# A minibinder against Bacteroidota GrpE

The target was GrpE from Bacteroidota, the nucleotide exchange factor for the chaperone DnaK. Its site was a mostly helical surface of aliphatic and aromatic residues, bordered by charged side chains and adjoining strands.

Target sequence, possibly a single domain: MKEEFTEKEFDNGQPAEADNMTNNQPEETAEAESSDNLTDWEAKYNELNDSYLRLNAEFDNYRKRTLKEKAELLKSGSERVLIDIISVVDDFERALENISKTEDIEAVKEGVDLIYSKFTTFLTRHGVKEIETIGHTFDTDKHEAITTVPAQSEDDKDKIVDSVQRGYTLDDKVIRYPKVIVAK

Starting binder, 69 residues with two helices: SPPIDEVIQKLKKARRALIAILRYLEDPADDPDDPHGDPPDDVVEEAIVMLIEMRDVLFKILKELEKAA

Modelled complex:
């Protein structure tokens, strides 16, 4: 059996599949009637085919340009982060050297506080924000409640009274939920 | 002193983690020669999460130093 019943499954069928005859000379009557319709169909087919080819070429050009632009943006973003992290590492190593030379615990605390501040600056620069907790209303989209305690007043119900772990967003996406204690 | 020595050891561990993050950003797990060619979208996000965790360690060290001072 041929791959199909000698006819292809076309949605609107064929004008009598009988048409692709071994007859090398078209019948005059069929050509006369088909000549006008055939010319119309060939023109529409060529028009559609040309439009299809142009659309595909335009789509391919758009895809190539978009992929190139995305790759350039990703490369530039990664290089900026890398440069900033190298600076943080350099500052960390310098601070650790100074901390290692002292026996004064307050000087050690000041050195660690400086390192903490440099990390905070880096994180803020790259779009990291801490999620507010204590005193705010609990929101399941922003917080993770680990337990509840009795509210001391009606005004305290559903408010966060303590934070066990801080949470953060990166460009408004929650990347770590704060773990909180809620008054109920 | 022992309290200062403990802080220094924690800071040295944090330094090793920073260097690991730097290596991760320079050579992500994905092969840049991969024919699909796309780096993971979350490489920078993963590095930032690791840095947040390191800052939490620094915060705990600060709290311990405040009690010792």
């Amino acid at each position: 059996m041929k791959e199909e019943f000698t006819e292809k499954e076309f949605d609107n069928g064929q004008p009598a599949e009988a048409d692709n005859m071994t007859n090398n000379q078209p019948e005059e009557t069929a050509e006369a009637e088909s000549s006008d319709n055939l010319t119309d169909w060939e023109a529409k087919y060529n028009e559609l085919n040309d439009s299809y080819l142009r659309l595909n070429a335009e789509f391919d050009n758009y895809r190539k340009r978009t992929l190139k632009e995305k790759a350039e943006l990703l490369k530039s973003g990664s290089e900026r982060v890398l440069i900033d992290i190298i600076s943080v590492v350099d500052d960390f190593e310098r601070a650790l050297e100074n901390i290692s030379k002292t026996e004064d615990i307050e000087a050690v605390k000041e050195g660690v506080d400086l390192i903490y501040s440099k990390f905070t600056t880096f994180l803020t620069r790259h779009g990291v924000k801490e999620i507010e907790t204590i005193g705010h209303t609990f929101d399941t989209d922003k917080h993770e409640a680990i337990t509840t305690v009795p509210a001391q007043s009606e005004d305290d119900k559903d408010k966060i009274v303590d934070s066990v772990q801080r949470g953060y967003t990166l460009d408004d996406k929650v990347i770590r939920y704060p773990k909180v204690i809620v008054a109920k | 002193s022992p309290p200062i020595d403990e802080v220094i050891q924690k800071l040295k561990k944090a330094r090793r983690a920073l260097i690991a993050i730097l290596r991760y950003l320079e050579d992500p797990a994905d092969d840049p020669d991969d024919p699909h060619g796309d780096p993971p979208d979350d490489v920078v996000e993963e590095a930032i999460v690791m840095l947040i965790e390191m800052r939490d360690v620094l915060f705990k060290i600060l709290k311990e130093l405040e009690k010792a001072a």

All structures and effects on binding were computed rather than measured.

## 1. A to Q at position 69

With A to Q at position 69, the binder was expected to bind about as tightly as before. The terminal alanine had only grazed the target's I105 and E106, whereas glutamine lay against E106 and hydrogen-bonded to it. A bond at a mobile chain end may have been worth little. The mutation was not kept.

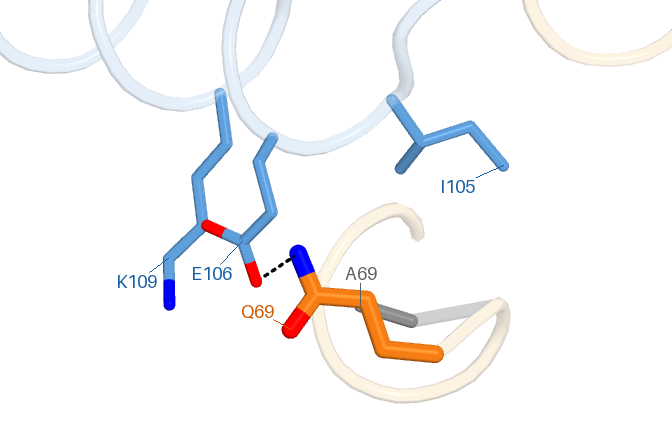
A to Q at position 69 near target I105, E106 and K109, with the old side chain gray, the new one orange and target residues blue. Dashes in these pictures mark polar contacts in a single prediction; the description keeps to bonds found in a majority of the models.

## 2. F to R at position 59

Per the model, F to R at position 59 probably left affinity about the same. On helix 2, arginine preserved the contact with target Y116 and added a hydrogen bond to it. It also sat against the target's positive R166, which lost its salt bridge to binder D56, so gains and losses may have cancelled. The starting design remained the running best.

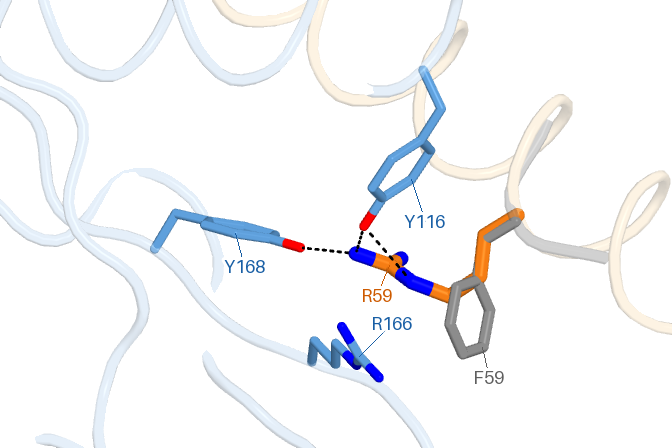
F to R at position 59, with target Y116, R166 and Y168.

## 3. V to I at position 44, L to K at position 65

V to I at position 44 with L to K at position 65 was predicted to make a far weaker binder than the running best. No reliable pose emerged. On helix 2, V44 had only brushed target S78 and V81, while L65 had nestled among target I105, V108, K109 and V112. A charge in that largely nonpolar patch was a plausible cause, though neither mutation was tested alone. Both were dropped.

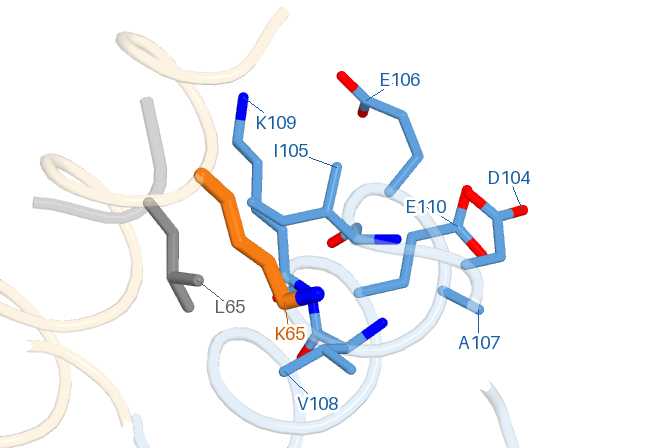
L to K at position 65, with target I105, V108 and K109.

## 4. I to M at position 4

The I to M change at position 4 seemed to hurt predicted binding. Near the start of helix 1, isoleucine had rested on target E103 and V108. The mutant could not be placed with confidence, so a preference for a branched side chain over a flexible one was only an inference. I4 stayed.

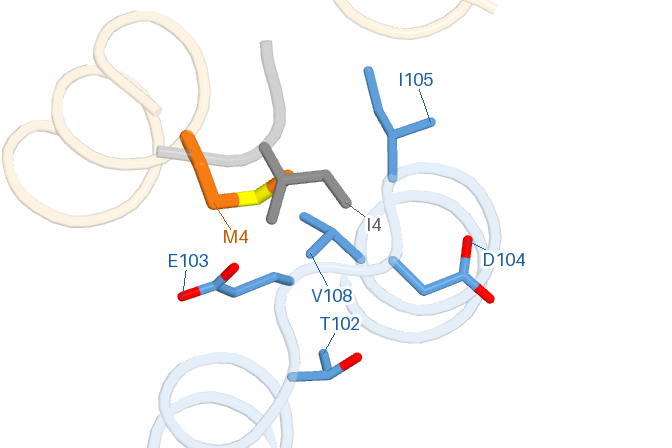
I to M at position 4, with target E103 and V108.

## 5. A to P at position 14, R to F at position 15

Given A to P at position 14 and R to F at position 15, the binder was predicted to bind worse. Both original residues had touched target F92, and R15 had also reached target E93 and L96. The mutant's placement was uncertain. Proline may have distorted helix 1, but its effect could not be separated from the phenylalanine's. Neither was kept.

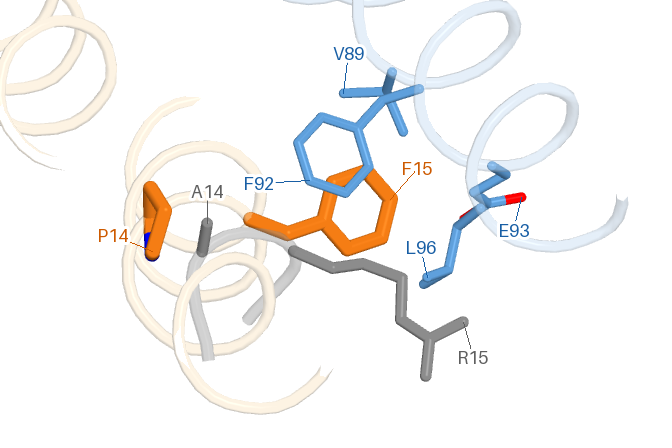
A to P at position 14 and R to F at position 15, with target F92, E93 and L96.

## 6. E to A at position 26

With E to A at position 26, the binder was expected to bind more tightly. The helix 1 glutamate had leaned on target L82, while alanine made no lasting contact. The benefit perhaps came from removing a charge beside a hydrophobic residue. This mutant became the running best.

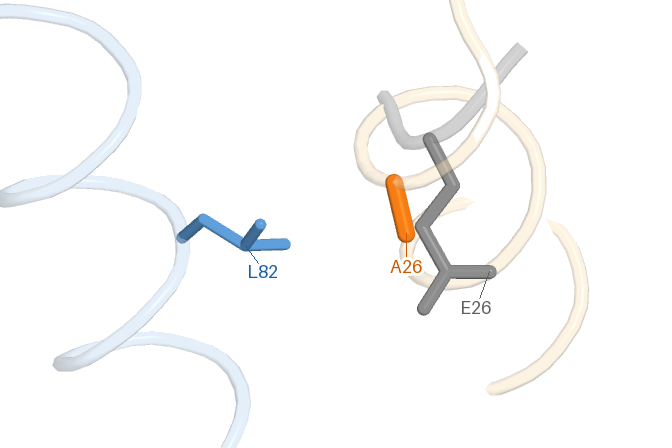
E to A at position 26, with target L82.

## 7. L to F at position 11, E to R at position 66

Per the model, L to F at position 11 with E to R at position 66 probably lowered affinity sharply. L11 had fitted against target F92, L96 and I99, and E66 had formed a salt bridge with target K109. Crowding by the ring and repulsion between positive charges were both possible, but there was no trustworthy pose to check. The pair was discarded.

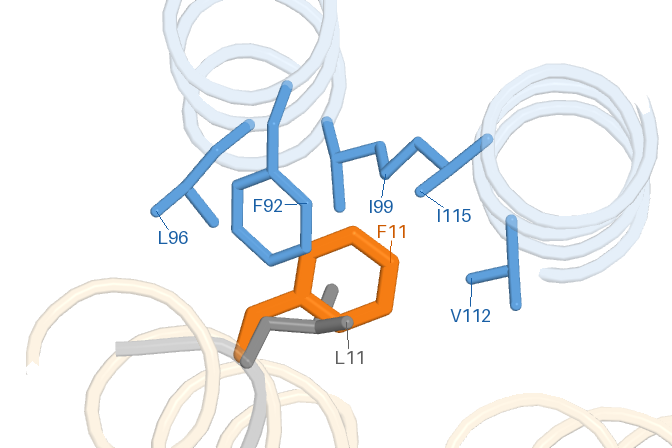
L to F at position 11, with target F92, L96 and I99.

## 8. L to S at position 11

L to S at position 11 rendered the modelled binder far less potent at binding than the running best. No dependable pose was found. Small, polar serine presumably could not cover the hydrophobic patch of target F92, L96 and I99 as leucine had. L11 was retained.

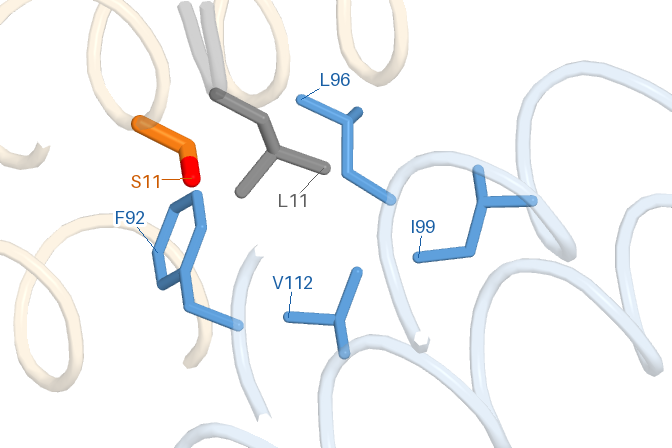
L to S at position 11, with target F92, L96, I99 and V112.

## 9. E to H at position 45, L to R at position 51

Changing E to H at position 45 and L to R at position 51 seemed to hurt predicted binding badly. On helix 2, E45 had paired with target K173 and touched target L170 and I175, while L51 had sat against target I85, F119 and F122. The mutant had no clear binding mode. A lost salt bridge, a buried charge or both could have been responsible, and neither mutation was kept.

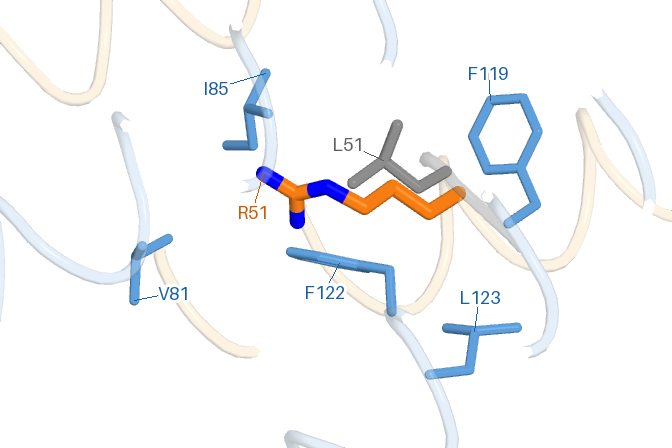
L to R at position 51, with target I85, F119 and F122.

## 10. E to L at position 66, A to S at position 68

Given E to L at position 66 and A to S at position 68, the binder was predicted to bind far worse. Leucine could not replace the salt bridge to target K109, and A68 had scarcely reached target I105. With the mutant's pose unresolved, these contacts did not fully explain so large a drop. Both mutations were set aside.

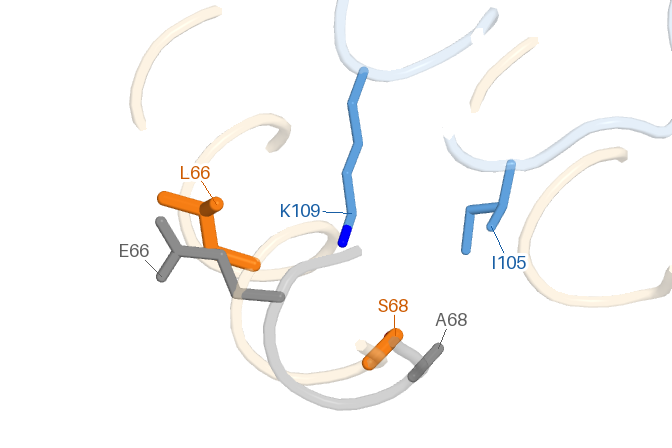
E to L at position 66 and A to S at position 68, with target I105 and K109.

## 11. E to P at position 66

With E to P at position 66, the binder was expected to bind less tightly. The salt bridge to target K109 gave way to a glancing contact, and binder L65 came away from target V108 and V112. Proline may have unsettled the end of helix 2 as well as removing the charge. E66 stayed.

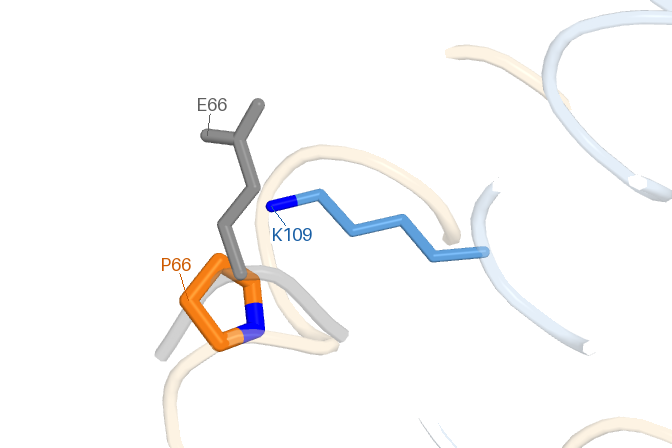
E to P at position 66, with target K109.

## 12. V to N at position 7

Per the model, V to N at position 7 probably lowered affinity. Valine had lightly touched target V108 and V112. Asparagine held no stable contact, and binder A14 lost touch with target F92, suggesting that a polar residue here disturbed the seating of helix 1. The mutation was dropped.

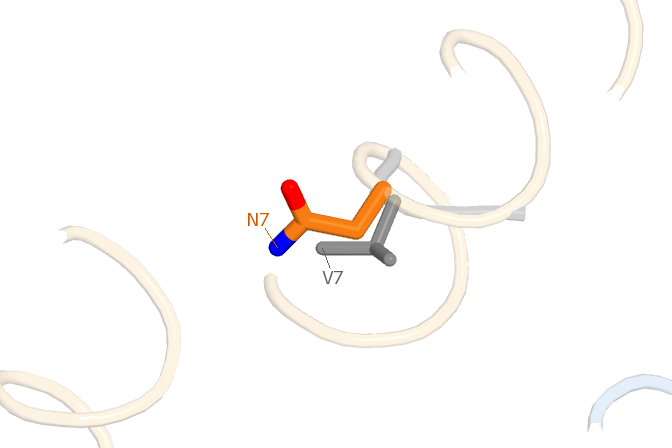
V to N at position 7, with no target residue near enough to be drawn.

## 13. L to M at position 11, I to V at position 48

L to M at position 11 with I to V at position 48 was computed to give a weaker binder than the running best. Methionine still met target F92, L96 and I99, while position 48 traded target L170 for I175. The binder shifted: helix 1 gained contacts, but V44, E45 and L51 on helix 2 parted from target V81, L170 and I85, respectively. Those losses may have outweighed the gains. Neither mutation was isolated or kept.

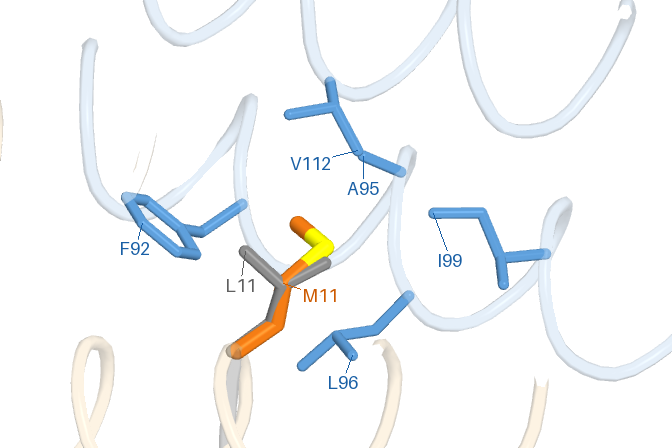
L to M at position 11, with target F92, L96 and I99.

## 14. V to T at position 44

The V to T change at position 44 seemed to help predicted binding. Threonine, similar in shape but bearing a hydroxyl, lay against target V81 as valine had in the running best, while binder I52 lost contact with target V128. The contacts did not explain the gain. T44 joined A26 in the running best.

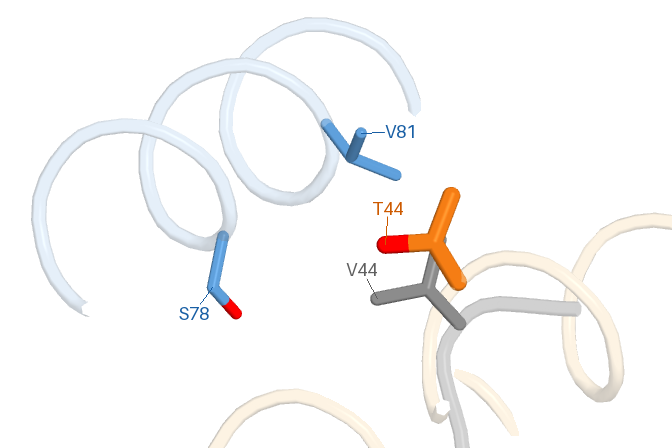
V to T at position 44, with target S78 and V81.

## 15. R to Y at position 15, F to R at position 59

Given R to Y at position 15 and F to R at position 59, the binder was predicted to bind better. Tyrosine stayed against target F92, gave up target L96 and replaced a salt bridge to target E93 with a hydrogen bond. R59 again hydrogen-bonded to target Y116 beside R166, and the pose shifted. R59 alone had been neutral in an earlier background, which pointed to Y15 or to the combination. Both were kept.

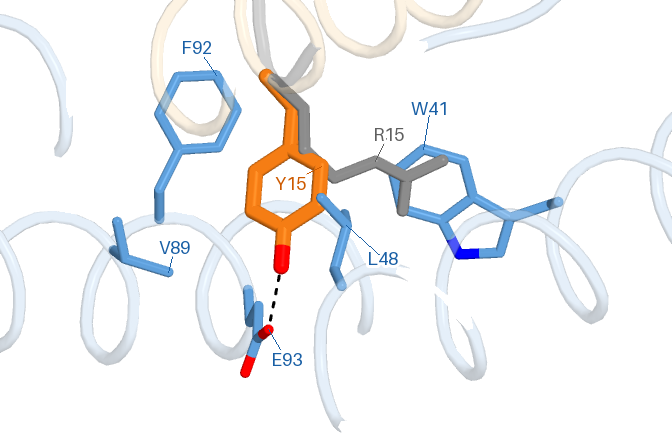
R to Y at position 15, with target V89, F92 and E93.

## What the target wanted

The best design was mutant 15, which carried Y15, A26, T44 and R59. It had a confidently modelled interface and was predicted to bind far better than the start.

Final sequence: SPPIDEVIQKLKKAYRALIAILRYLADPADDPDDPHGDPPDDVTEEAIVMLIEMRDVLRKILKELEKAA

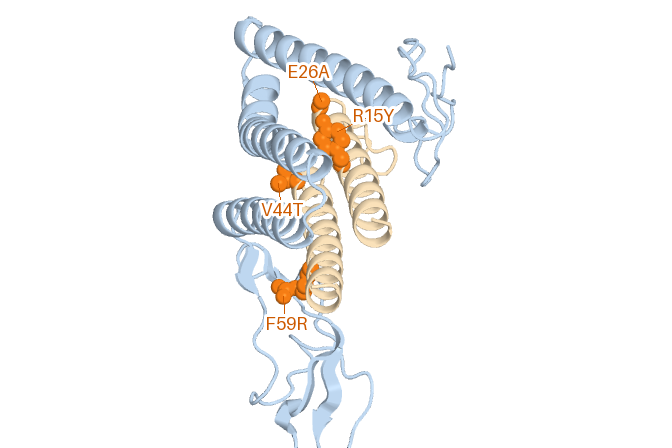
The final complex, with the target pale blue, the binder pale orange and side chains that differ from the start as orange spheres.

The predictions favored a hydrophobic face spanning both binder helices. On helix 1, L11, A14 and L18 gathered around target F92, and every mutant that replaced L11 fared worse. On helix 2, L51, M54 and L58 met target F119, while I61, L62 and L65 covered target V112. Polar contacts ran alongside: binder E45, D56 and E66 paired with target K173, R176 and K109, respectively, and binder R55 hydrogen-bonded to target T120 and Y168.

The predictions also favored branched nonpolar residues at positions 4 and 7, alanine over glutamate at 26, threonine at 44, and tyrosine at 15 together with arginine at 59. They argued against a small polar residue at 11 and against losing the acid at 66. Helical prolines and positive charges at 51 or 65 also looked best avoided, though most of that evidence came from paired mutations.